# An antibody Fv against a Chromobacterium helix-turn-helix domain-containing protein

Target sequence: MTLNTLPIPRTLSTGEFAQAIGLQPQTIRKTYSKNGHALGIRPKKLPNGKLRWLEEDIVRLLKGDAV

Starting Fv, with heavy chain (HC) and light chain (LC) each numbered sequentially: VH: QVQLVQSGAEVKKPGSSVKVSCKASGGLDGYYEFGWVRQAPGQGLEWVGSVVSDSGKTNYARKFQGRVTITADKSSNIAYMELTSLRFEDTAVYYCARVLGPKDPSRKRYYEKLITVWGQGTTVTVSS VL: QSALTQPPSASGSPGQSVTISCTGTYNNIGRGNSVSWYQQHAGKVPKLMIFEDDIRQSGVPDRFSGSKSGNTASLTVSGLQAEDEADYYCSSYDSSTNDLVFGGGTKLTVL

Structure prediction before any mutation:
């Protein structure tokens, strides 16, 4: 199976999210652990425990239009 | 990592104008809210205003309404703050800031403005 | 006058605890809006220490803690150390003006 057959929405790692907004990845993880979300964004948790953050949610936050 | 680099120090006469620039890098290009905060010698931090680079939407503190113009060039990730009709009390360090304004997910309203990254500051001196 | 009220100074000896208050109005802290705290050493740029009332930025020592009740937020520095000597500013979102607002700042002296 190749990735070309799955429509995968663009997502960022916790490290990439933190970098985009000027925080540390550990800070984002702490916020998520406490609240189930960070800065108003709920990530998807993969089976391996890693978090994926939808790019469109991050863009809305960066534009000041977060849901 | 997000970085904000500002233009150099300015010495200006009363009644003139100053324009300070701030270049952002290390984030998502074109997706910045730039804030401006000033600090007069020996004084506290004071909010000046902000611009969202994507939309050009601005917010100016009431004290500066009519004298400040804050703009951003989305393609270059450079923001500008221009302050006109300078007075001696406008002498300050002017900081560029990376601002986030998250909304409460359940009530869909803003509950915070947060500065995660500060520029190095630009000293503006208004002197005769 | 600052939209948020802080004491102008605070002091403590090494190892002691110091609490810095930050009192707002109905349009900011009293509305339930979050509080952030910034540290500024003399001659340096400010840096974010705490946001969302009590979340420490990574790299901020555990001896810094934040809390909020009603119109008042607090920054507590326990186990005070010489490097904690700095100016501390609270901030919040003011819903009536859509501004970020700051406290007047508190100069913390380590005796």
């Amino acid at each position: 199976m190749t990735l070309n057959t799955l429509p995968i929405p663009r997502t960022l790692s916790t490290g990439e999210f933190a970098q985009a907004i000027g925080l540390q990845p550990q800070t984002i993880r702490k916020t998520y652990s406490k609240n189930g979300h960070a800065l108003g964004i709920r990530p998807k948790k993969l089976p391996n425990g890693k978090l994926r953050w939808l790019e469109e949610d991050i863009v809305r936050l960066l534009k000041g239009d977060a849901v | 990592q997000v970085q904000l680099v500002q233009s150099g120090a300015e010495v200006k006469k009363p009644g003139s104008s100053v324009k300070v620039s701030c270049k952002a890098s290390g984030g998502l290009d074109g997706y910045y809210e730039f804030g401006w905060v000033r600090q007069a010698p020996g004084q506290g931090l004071e909010w000046v205003g902000s611009v969202v680079s994507d939309s050009g939407k601005t917010n100016y503190a009431r004290k500066f309404q009519g004298r400040v113009t804050i703009t951003a060039d989305k393609s270059s990730n450079i923001a500008y703050m221009e302050l006109t009709s300078l007075r001696f009390e406008d002498t300050a360090v002017y900081y560029c800031a990376r601002v986030l304004g998250p909304k409460d997910p359940s009530r869909k309203r803003y509950y915070e403005k947060l500065i995660t990254v500060w520029g190095q500051g630009t000293t503006v001196t208004v002197s005769s | 006058q600052s939209a948020l009220t802080q004491p102008p100074s605070a002091s403590g000896s090494p190892g002691q605890s110091v609490t810095i208050s930050c009192t707002g109005t109905y349009n900011n802290i009293g509305r339930g809006n979050s509080v952030s705290w910034y540290q500024q050493h003399a001659g340096k740029v400010p840096k974010l220490m705490i946001f969302e009332d009590d979340i420490r930025q990574s790299g901020v020592p555990d001896r810094f803690s934040g809390s909020k009740s009603g119109n008042t937020a607090s920054l507590t520095v326990s186990g005070l150390q010489a490097e904690d000597e700095a100016d501390y500013y609270c901030s919040s979102y003011d819903s009536s003006t859509n501004d970020l607002v700051f406290g007047g700042g508190t100069k913390l002296t380590v005796l």

All structures and binding changes described here are computed predictions rather than measurements.

## Trial 1: HC Tyr31Thr

Carrying HC Tyr31Thr, the binder is predicted to engage the target about as strongly as the parent sequence, the best design so far. In CDR-H1, tyrosine rests against target Val59, Leu62 and Lys63, which threonine only grazes. The ring therefore appears dispensable, but the mutation is not kept.

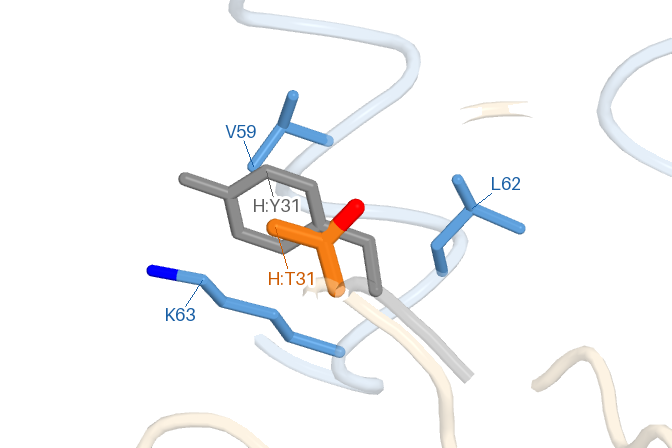
HC Tyr31Thr, with the old side chain gray, the new one orange, and target Val59, Leu62 and Lys63 blue. In every panel, a dashed line is a polar contact in that particular model; the text counts only contacts that most of the models share.

## Trial 2: HC Val52Ile

HC Val52Ile leaves predicted binding essentially flat. The longer CDR-H2 side chain still meets target Lys63 and also reaches Gly64, while LC Arg56 loses a backbone hydrogen bond to target Lys30. These changes may cancel, and the parent sequence stands.

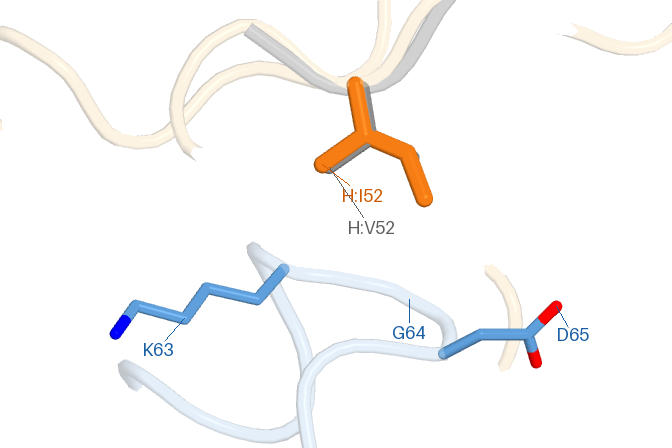
HC Val52Ile beside target Lys63, Gly64 and Asp65.

## Trial 3: HC Leu100Pro

The predicted consequence of HC Leu100Pro for complex formation is a large loss. Leucine in CDR-H3 makes a hydrophobic contact with target Ile21, whereas the variant cannot be placed reliably. Proline may both shorten the reach and distort the loop, and leucine stays.

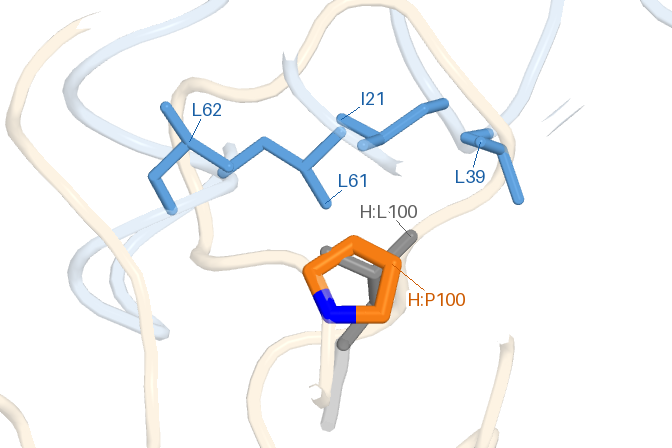
HC Leu100Pro, overlaid on the parent pose, near target Ile21, Leu39, Leu61 and Leu62.

## Trial 4: HC Leu100Met

The HC Leu100Met variant is expected to bind the target less well. Its pose is uncertain, so the fate of the contact with target Ile21 is unknown. Methionine is nonpolar but unbranched and more flexible, suggesting that hydrophobicity alone is not enough. Leucine is retained.

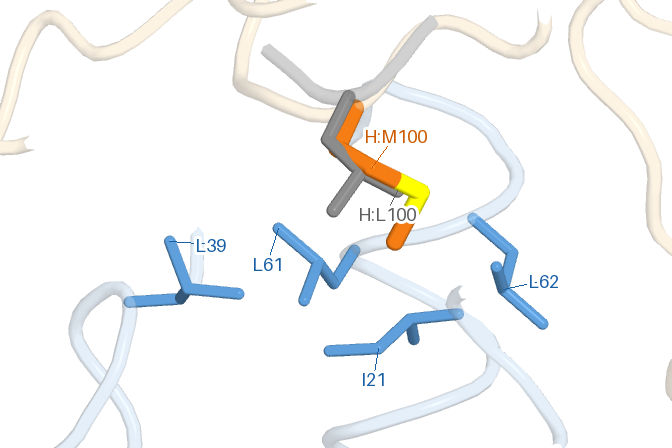
HC Leu100Met among target Ile21, Leu39, Leu61 and Leu62.

## Trial 5: HC Thr116Glu

On this prediction, HC Thr116Glu would make binding much weaker. The CDR-H3 threonine hydrogen-bonds to the backbone of target Ile21 and nestles against Gly22 and Leu23; the variant has no dependable pose. A longer, charged side chain probably suits this close approach poorly, and it is discarded.

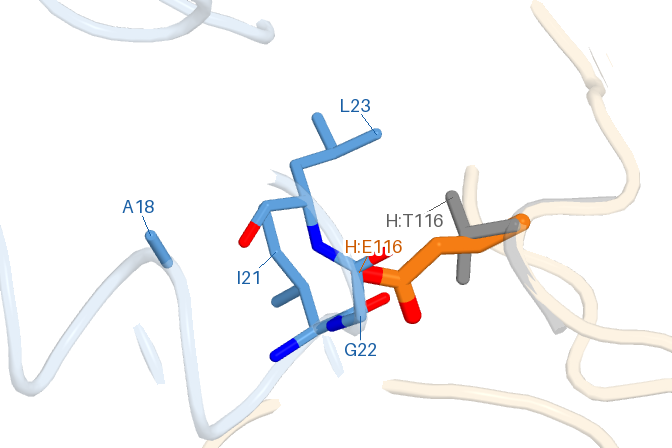
HC Thr116Glu, overlaid on the parent pose, near target Ala18, Ile21, Gly22 and Leu23.

## Trial 6: LC Glu52Arg

Carrying LC Glu52Arg, the binder forms a weaker predicted interaction than the parent sequence. The CDR-L2 glutamate skims target Thr31, Asn35 and Leu39, while the variant's placement is unclear. Repulsion from nearby target Lys30 and Lys34 is one possible cause. Glutamate remains.

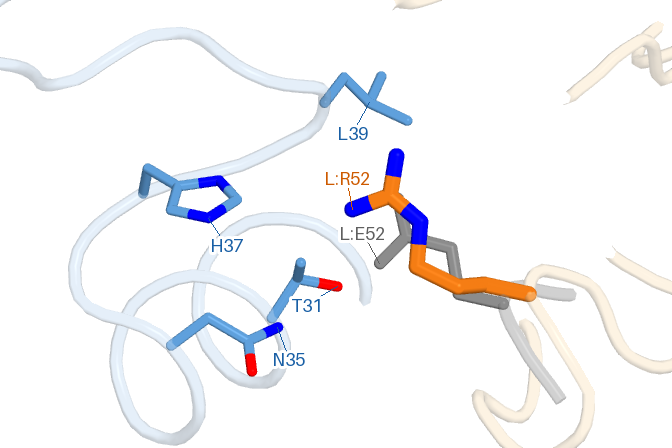
LC Glu52Arg beside target Thr31, Asn35, His37 and Leu39.

## Trial 7: HC Gly101Arg

HC Gly101Arg raises predicted binding. Glycine only brushes target Leu61, but arginine lies against target Gly64 and hydrogen-bonds to its backbone. A long hydrogen-bond donor seems to let CDR-H3 reach the target's C-terminal tail. This variant becomes the parent sequence.

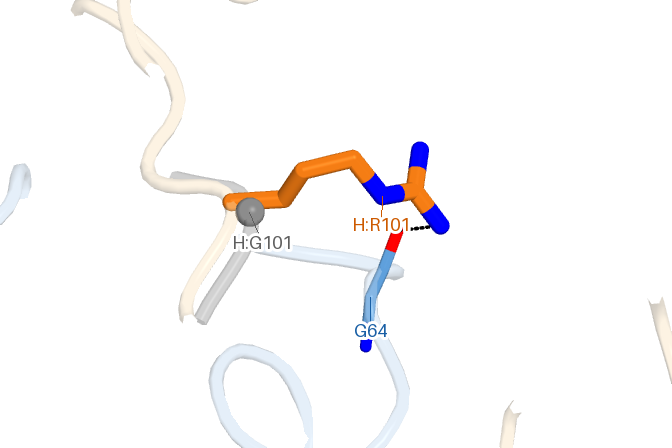
HC Gly101Arg next to target Gly64.

## Trial 8: HC Arg101Asn and LC Ile55Tyr

For HC Arg101Asn with LC Ile55Tyr, the computed consequence is a loss of binding. HC Asn101 trades arginine's hold on target Gly64 for a main-chain hydrogen bond with Leu61. LC Tyr55 keeps isoleucine's contact with target Lys34, exchanges Lys30 for Thr31 and hydrogen-bonds to Asn35. Hydrogen bonds from HC Tyr110 to target Gly64 and from LC Glu52 to target Asn35 disappear. Neither mutation can be blamed alone, and neither is kept.

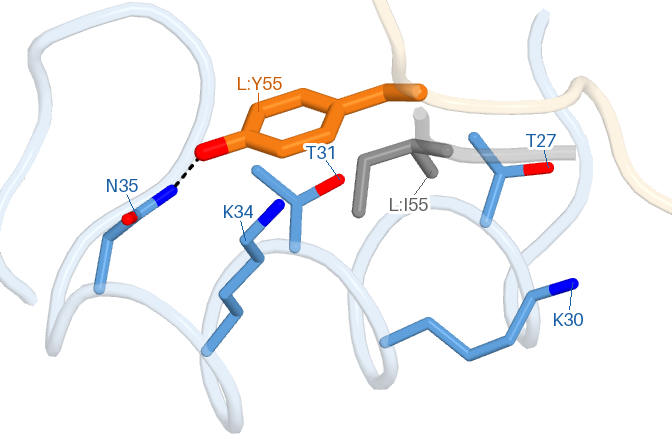
LC Ile55Tyr beside target Thr27, Lys30, Thr31, Lys34 and Asn35.

## Trial 9: HC Leu100Val

The HC Leu100Val variant is predicted to bind more weakly. Valine still touches target Ile21, but HC Lys103 shifts from target Ala66 to Leu39 and Gly40, and HC Tyr110 loses its hydrogen bond to target Gly64. The shorter side chain may reseat the loop, and it is not adopted.

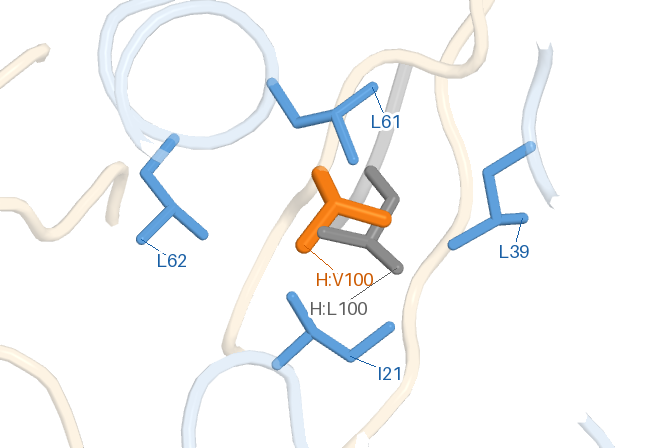
HC Leu100Val among target Ile21, Leu39, Leu61 and Leu62.

## Trial 10: HC Lys103Tyr

On this prediction, HC Lys103Tyr would make binding stronger. Both residues contact target Ala66, but a ring may cover its methyl group better. Elsewhere, HC Gly26 gains a backbone hydrogen bond to target Gln19, while HC Pro105 leaves target His37 and Gly40. The tyrosine is carried forward.

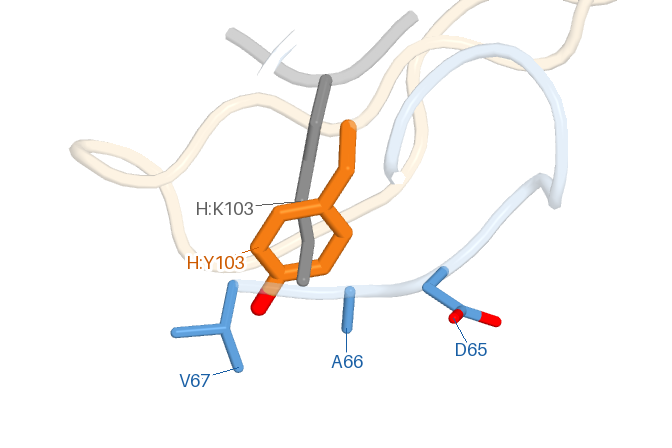
HC Lys103Tyr beside target Asp65, Ala66 and Val67.

## Trial 11: HC Pro102Ile

Carrying HC Pro102Ile, the binder forms a far weaker predicted interaction than the parent sequence. Proline spans target Leu39 and Leu61, whereas isoleucine meets only Leu39. The rigid ring probably helps shape CDR-H3 as well as supplying nonpolar surface, and proline stays.

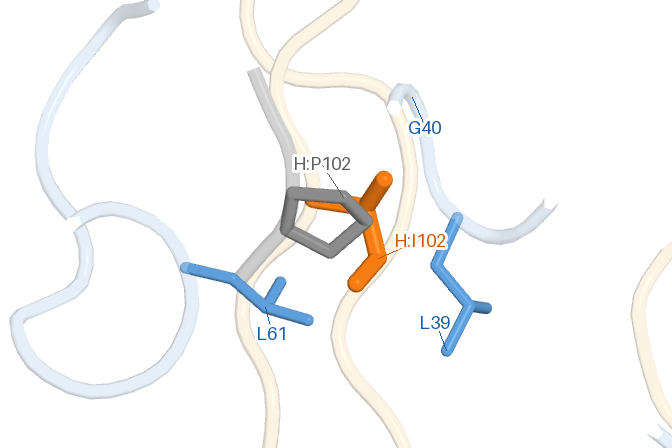
HC Pro102Ile near target Leu39, Gly40 and Leu61.

## Trial 12: HC Gly26Asn

HC Gly26Asn sends predicted binding sharply down. Glycine's backbone hydrogen bond to target Gln19 vanishes, asparagine finds no lasting partner, and HC Val2 parts from target Gly22. CDR-H1 may depend on glycine's small size or backbone freedom here. The mutation is dropped.

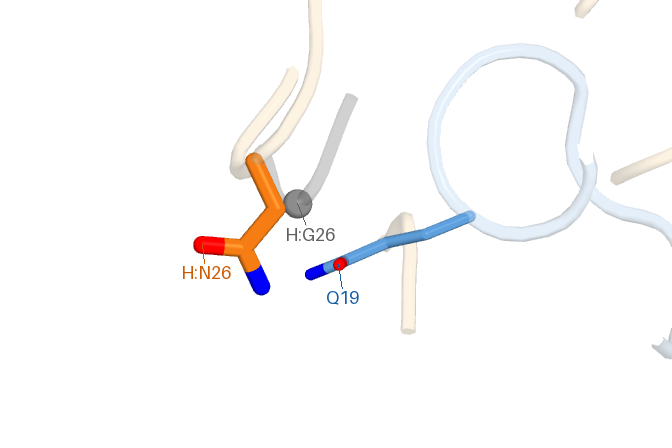
HC Gly26Asn with target Gln19.

## Trial 13: HC Leu28Tyr and HC Phe34Tyr

The modelled consequence of HC Leu28Tyr with HC Phe34Tyr is a loss of binding. HC Tyr28 preserves leucine's contacts with target Ala20 and Leu62, adds Leu12 and hydrogen-bonds to Glu55. HC position 34 makes no stable target contact with either residue. The contacts do not explain the decline, and both mutations are set aside.

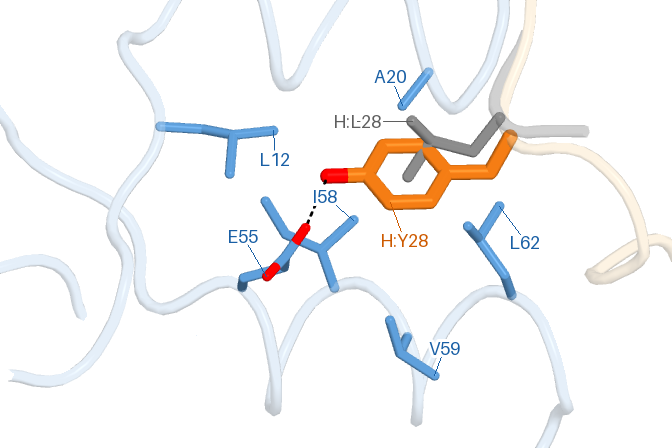
HC Leu28Tyr among target residues including Leu12, Ala20, Glu55 and Leu62.

## Trial 14: HC Glu33Ile

The HC Glu33Ile variant is expected to bind the target better. Glutamate scarcely reaches target Leu62, while isoleucine sits against both Leu62 and Lys63. A compact nonpolar group plausibly suits that leucine and the lysine's hydrocarbon stem better than a carboxylate does. The mutation joins the parent sequence.

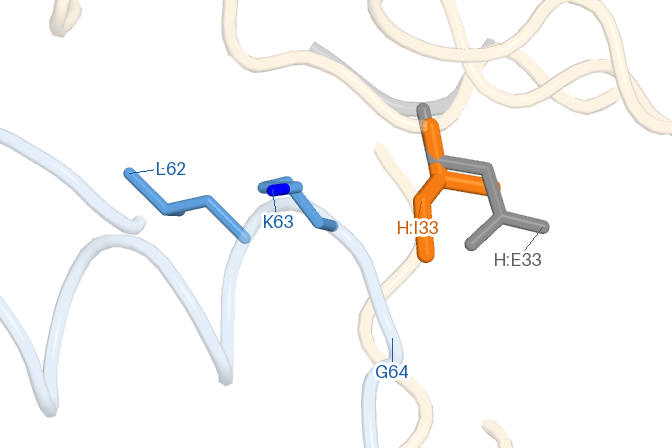
HC Glu33Ile beside target Leu62, Lys63 and Gly64.

## Trial 15: HC Tyr31Val and HC Leu100Phe

On this prediction, HC Tyr31Val with HC Leu100Phe would make binding much weaker. No reliable pose shows what replaces tyrosine's contacts with target Val59, Leu62 and Lys63, or leucine's with Ile21. Earlier trials cast more suspicion on HC position 100, but the two effects are not separated. Neither mutation is retained.

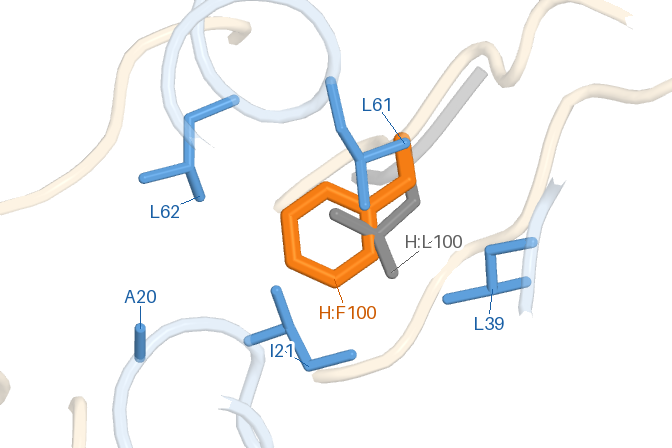
HC Leu100Phe among target Ala20, Ile21, Leu39, Leu61 and Leu62.

## Trial 16: HC Tyr110Asn

Carrying HC Tyr110Asn, the binder forms a far weaker computed interaction than the parent sequence. Tyrosine hydrogen-bonds to the backbone of target Gly64 and Ala66 and lies against Gly64 and Asp65. Asparagine sustains none of this, probably because it is too short. Tyrosine remains.

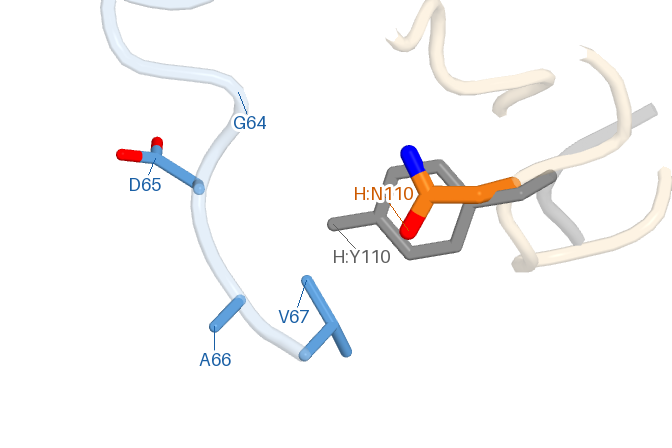
HC Tyr110Asn with target Gly64, Asp65, Ala66 and Val67.

## Trial 17: HC Ile33Tyr

HC Ile33Tyr lowers predicted binding greatly. The ring meets target Gly64 instead of Leu62 and Lys63, and HC Tyr110 stops packing against target Gly64. The site appears too confined for tyrosine, and isoleucine is kept.

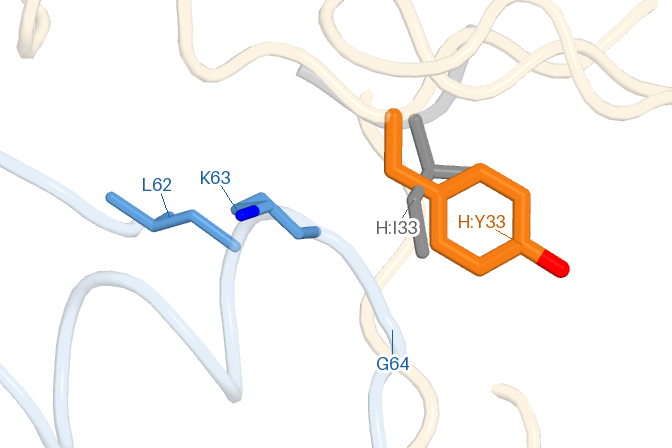
HC Ile33Tyr beside target Leu62, Lys63 and Gly64.

## Trial 18: HC Tyr111Met and LC Gln57Leu

The variant with HC Tyr111Met and LC Gln57Leu is predicted to bind better. HC position 111 gives up faint contacts with target Leu39 and Gly40. LC Leu57 replaces a hydrogen bond to target Thr27 with packing against Leu23 and Thr27, and HC Pro105 moves from target Val67 to His37, Gly40 and Arg42. Either the nonpolar contact or a resettled CDR-H3 could account for the gain. Both mutations are kept.

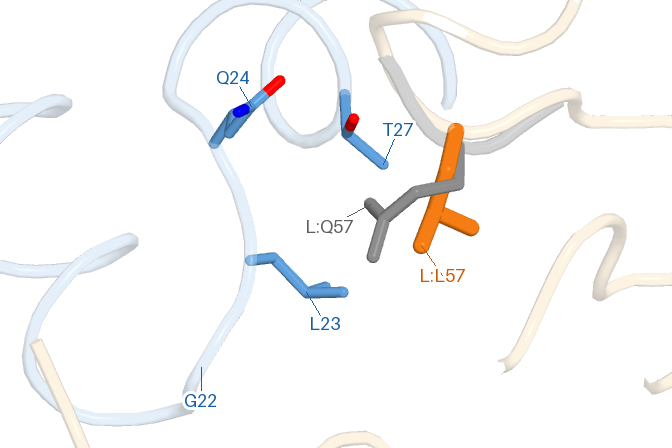
LC Gln57Leu beside target Gly22, Leu23, Gln24 and Thr27.

## The resulting design

The best design combines HC Glu33Ile, Gly101Arg, Lys103Tyr and Tyr111Met with LC Gln57Leu, and is predicted to bind far better than the starting Fv.

Its sequence: VH: QVQLVQSGAEVKKPGSSVKVSCKASGGLDGYYIFGWVRQAPGQGLEWVGSVVSDSGKTNYARKFQGRVTITADKSSNIAYMELTSLRFEDTAVYYCARVLRPYDPSRKRYMEKLITVWGQGTTVTVSS VL: QSALTQPPSASGSPGQSVTISCTGTYNNIGRGNSVSWYQQHAGKVPKLMIFEDDIRLSGVPDRFSGSKSGNTASLTVSGLQAEDEADYYCSSYDSSTNDLVFGGGTKLTVL

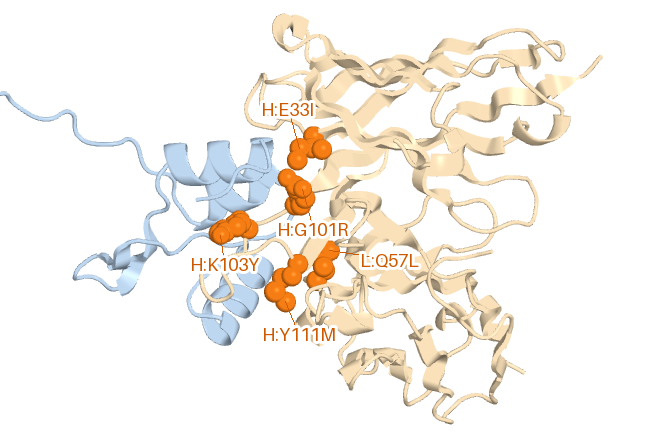
The final complex, with the target pale blue, the binder pale orange and the mutated side chains as orange spheres.

## What this target wants from a binder

The predictions favor closely fitted nonpolar side chains on the target's hydrophobic residues: HC Leu100 at target Ile21, HC Pro102 at target Leu39, and HC Ile33 at target Leu62. Along the target's tail, from Gly64 to Ala66, they favor long backbone-bonding side chains, HC Arg101 and Tyr110, and an aromatic ring at HC 103. Small residues are preferred at HC Gly26 and Thr116.

Across the target helix from Thr27 to Asn35, the favored design uses LC Glu52 and Ser58 for hydrogen bonds and LC Asp54 for a salt bridge to target Lys34. LC Leu57 adds packing, although its benefit is seen only alongside HC Met111.

HC positions 31 and 52 tolerate the single substitutions tried. The predictions argue against replacing HC Leu100 or Pro102, shortening HC Tyr110, or placing tyrosine at HC 33, glutamate at HC 116 or arginine at LC 52. Throughout, they appear to favor fit and loop shape over simply adding contacts.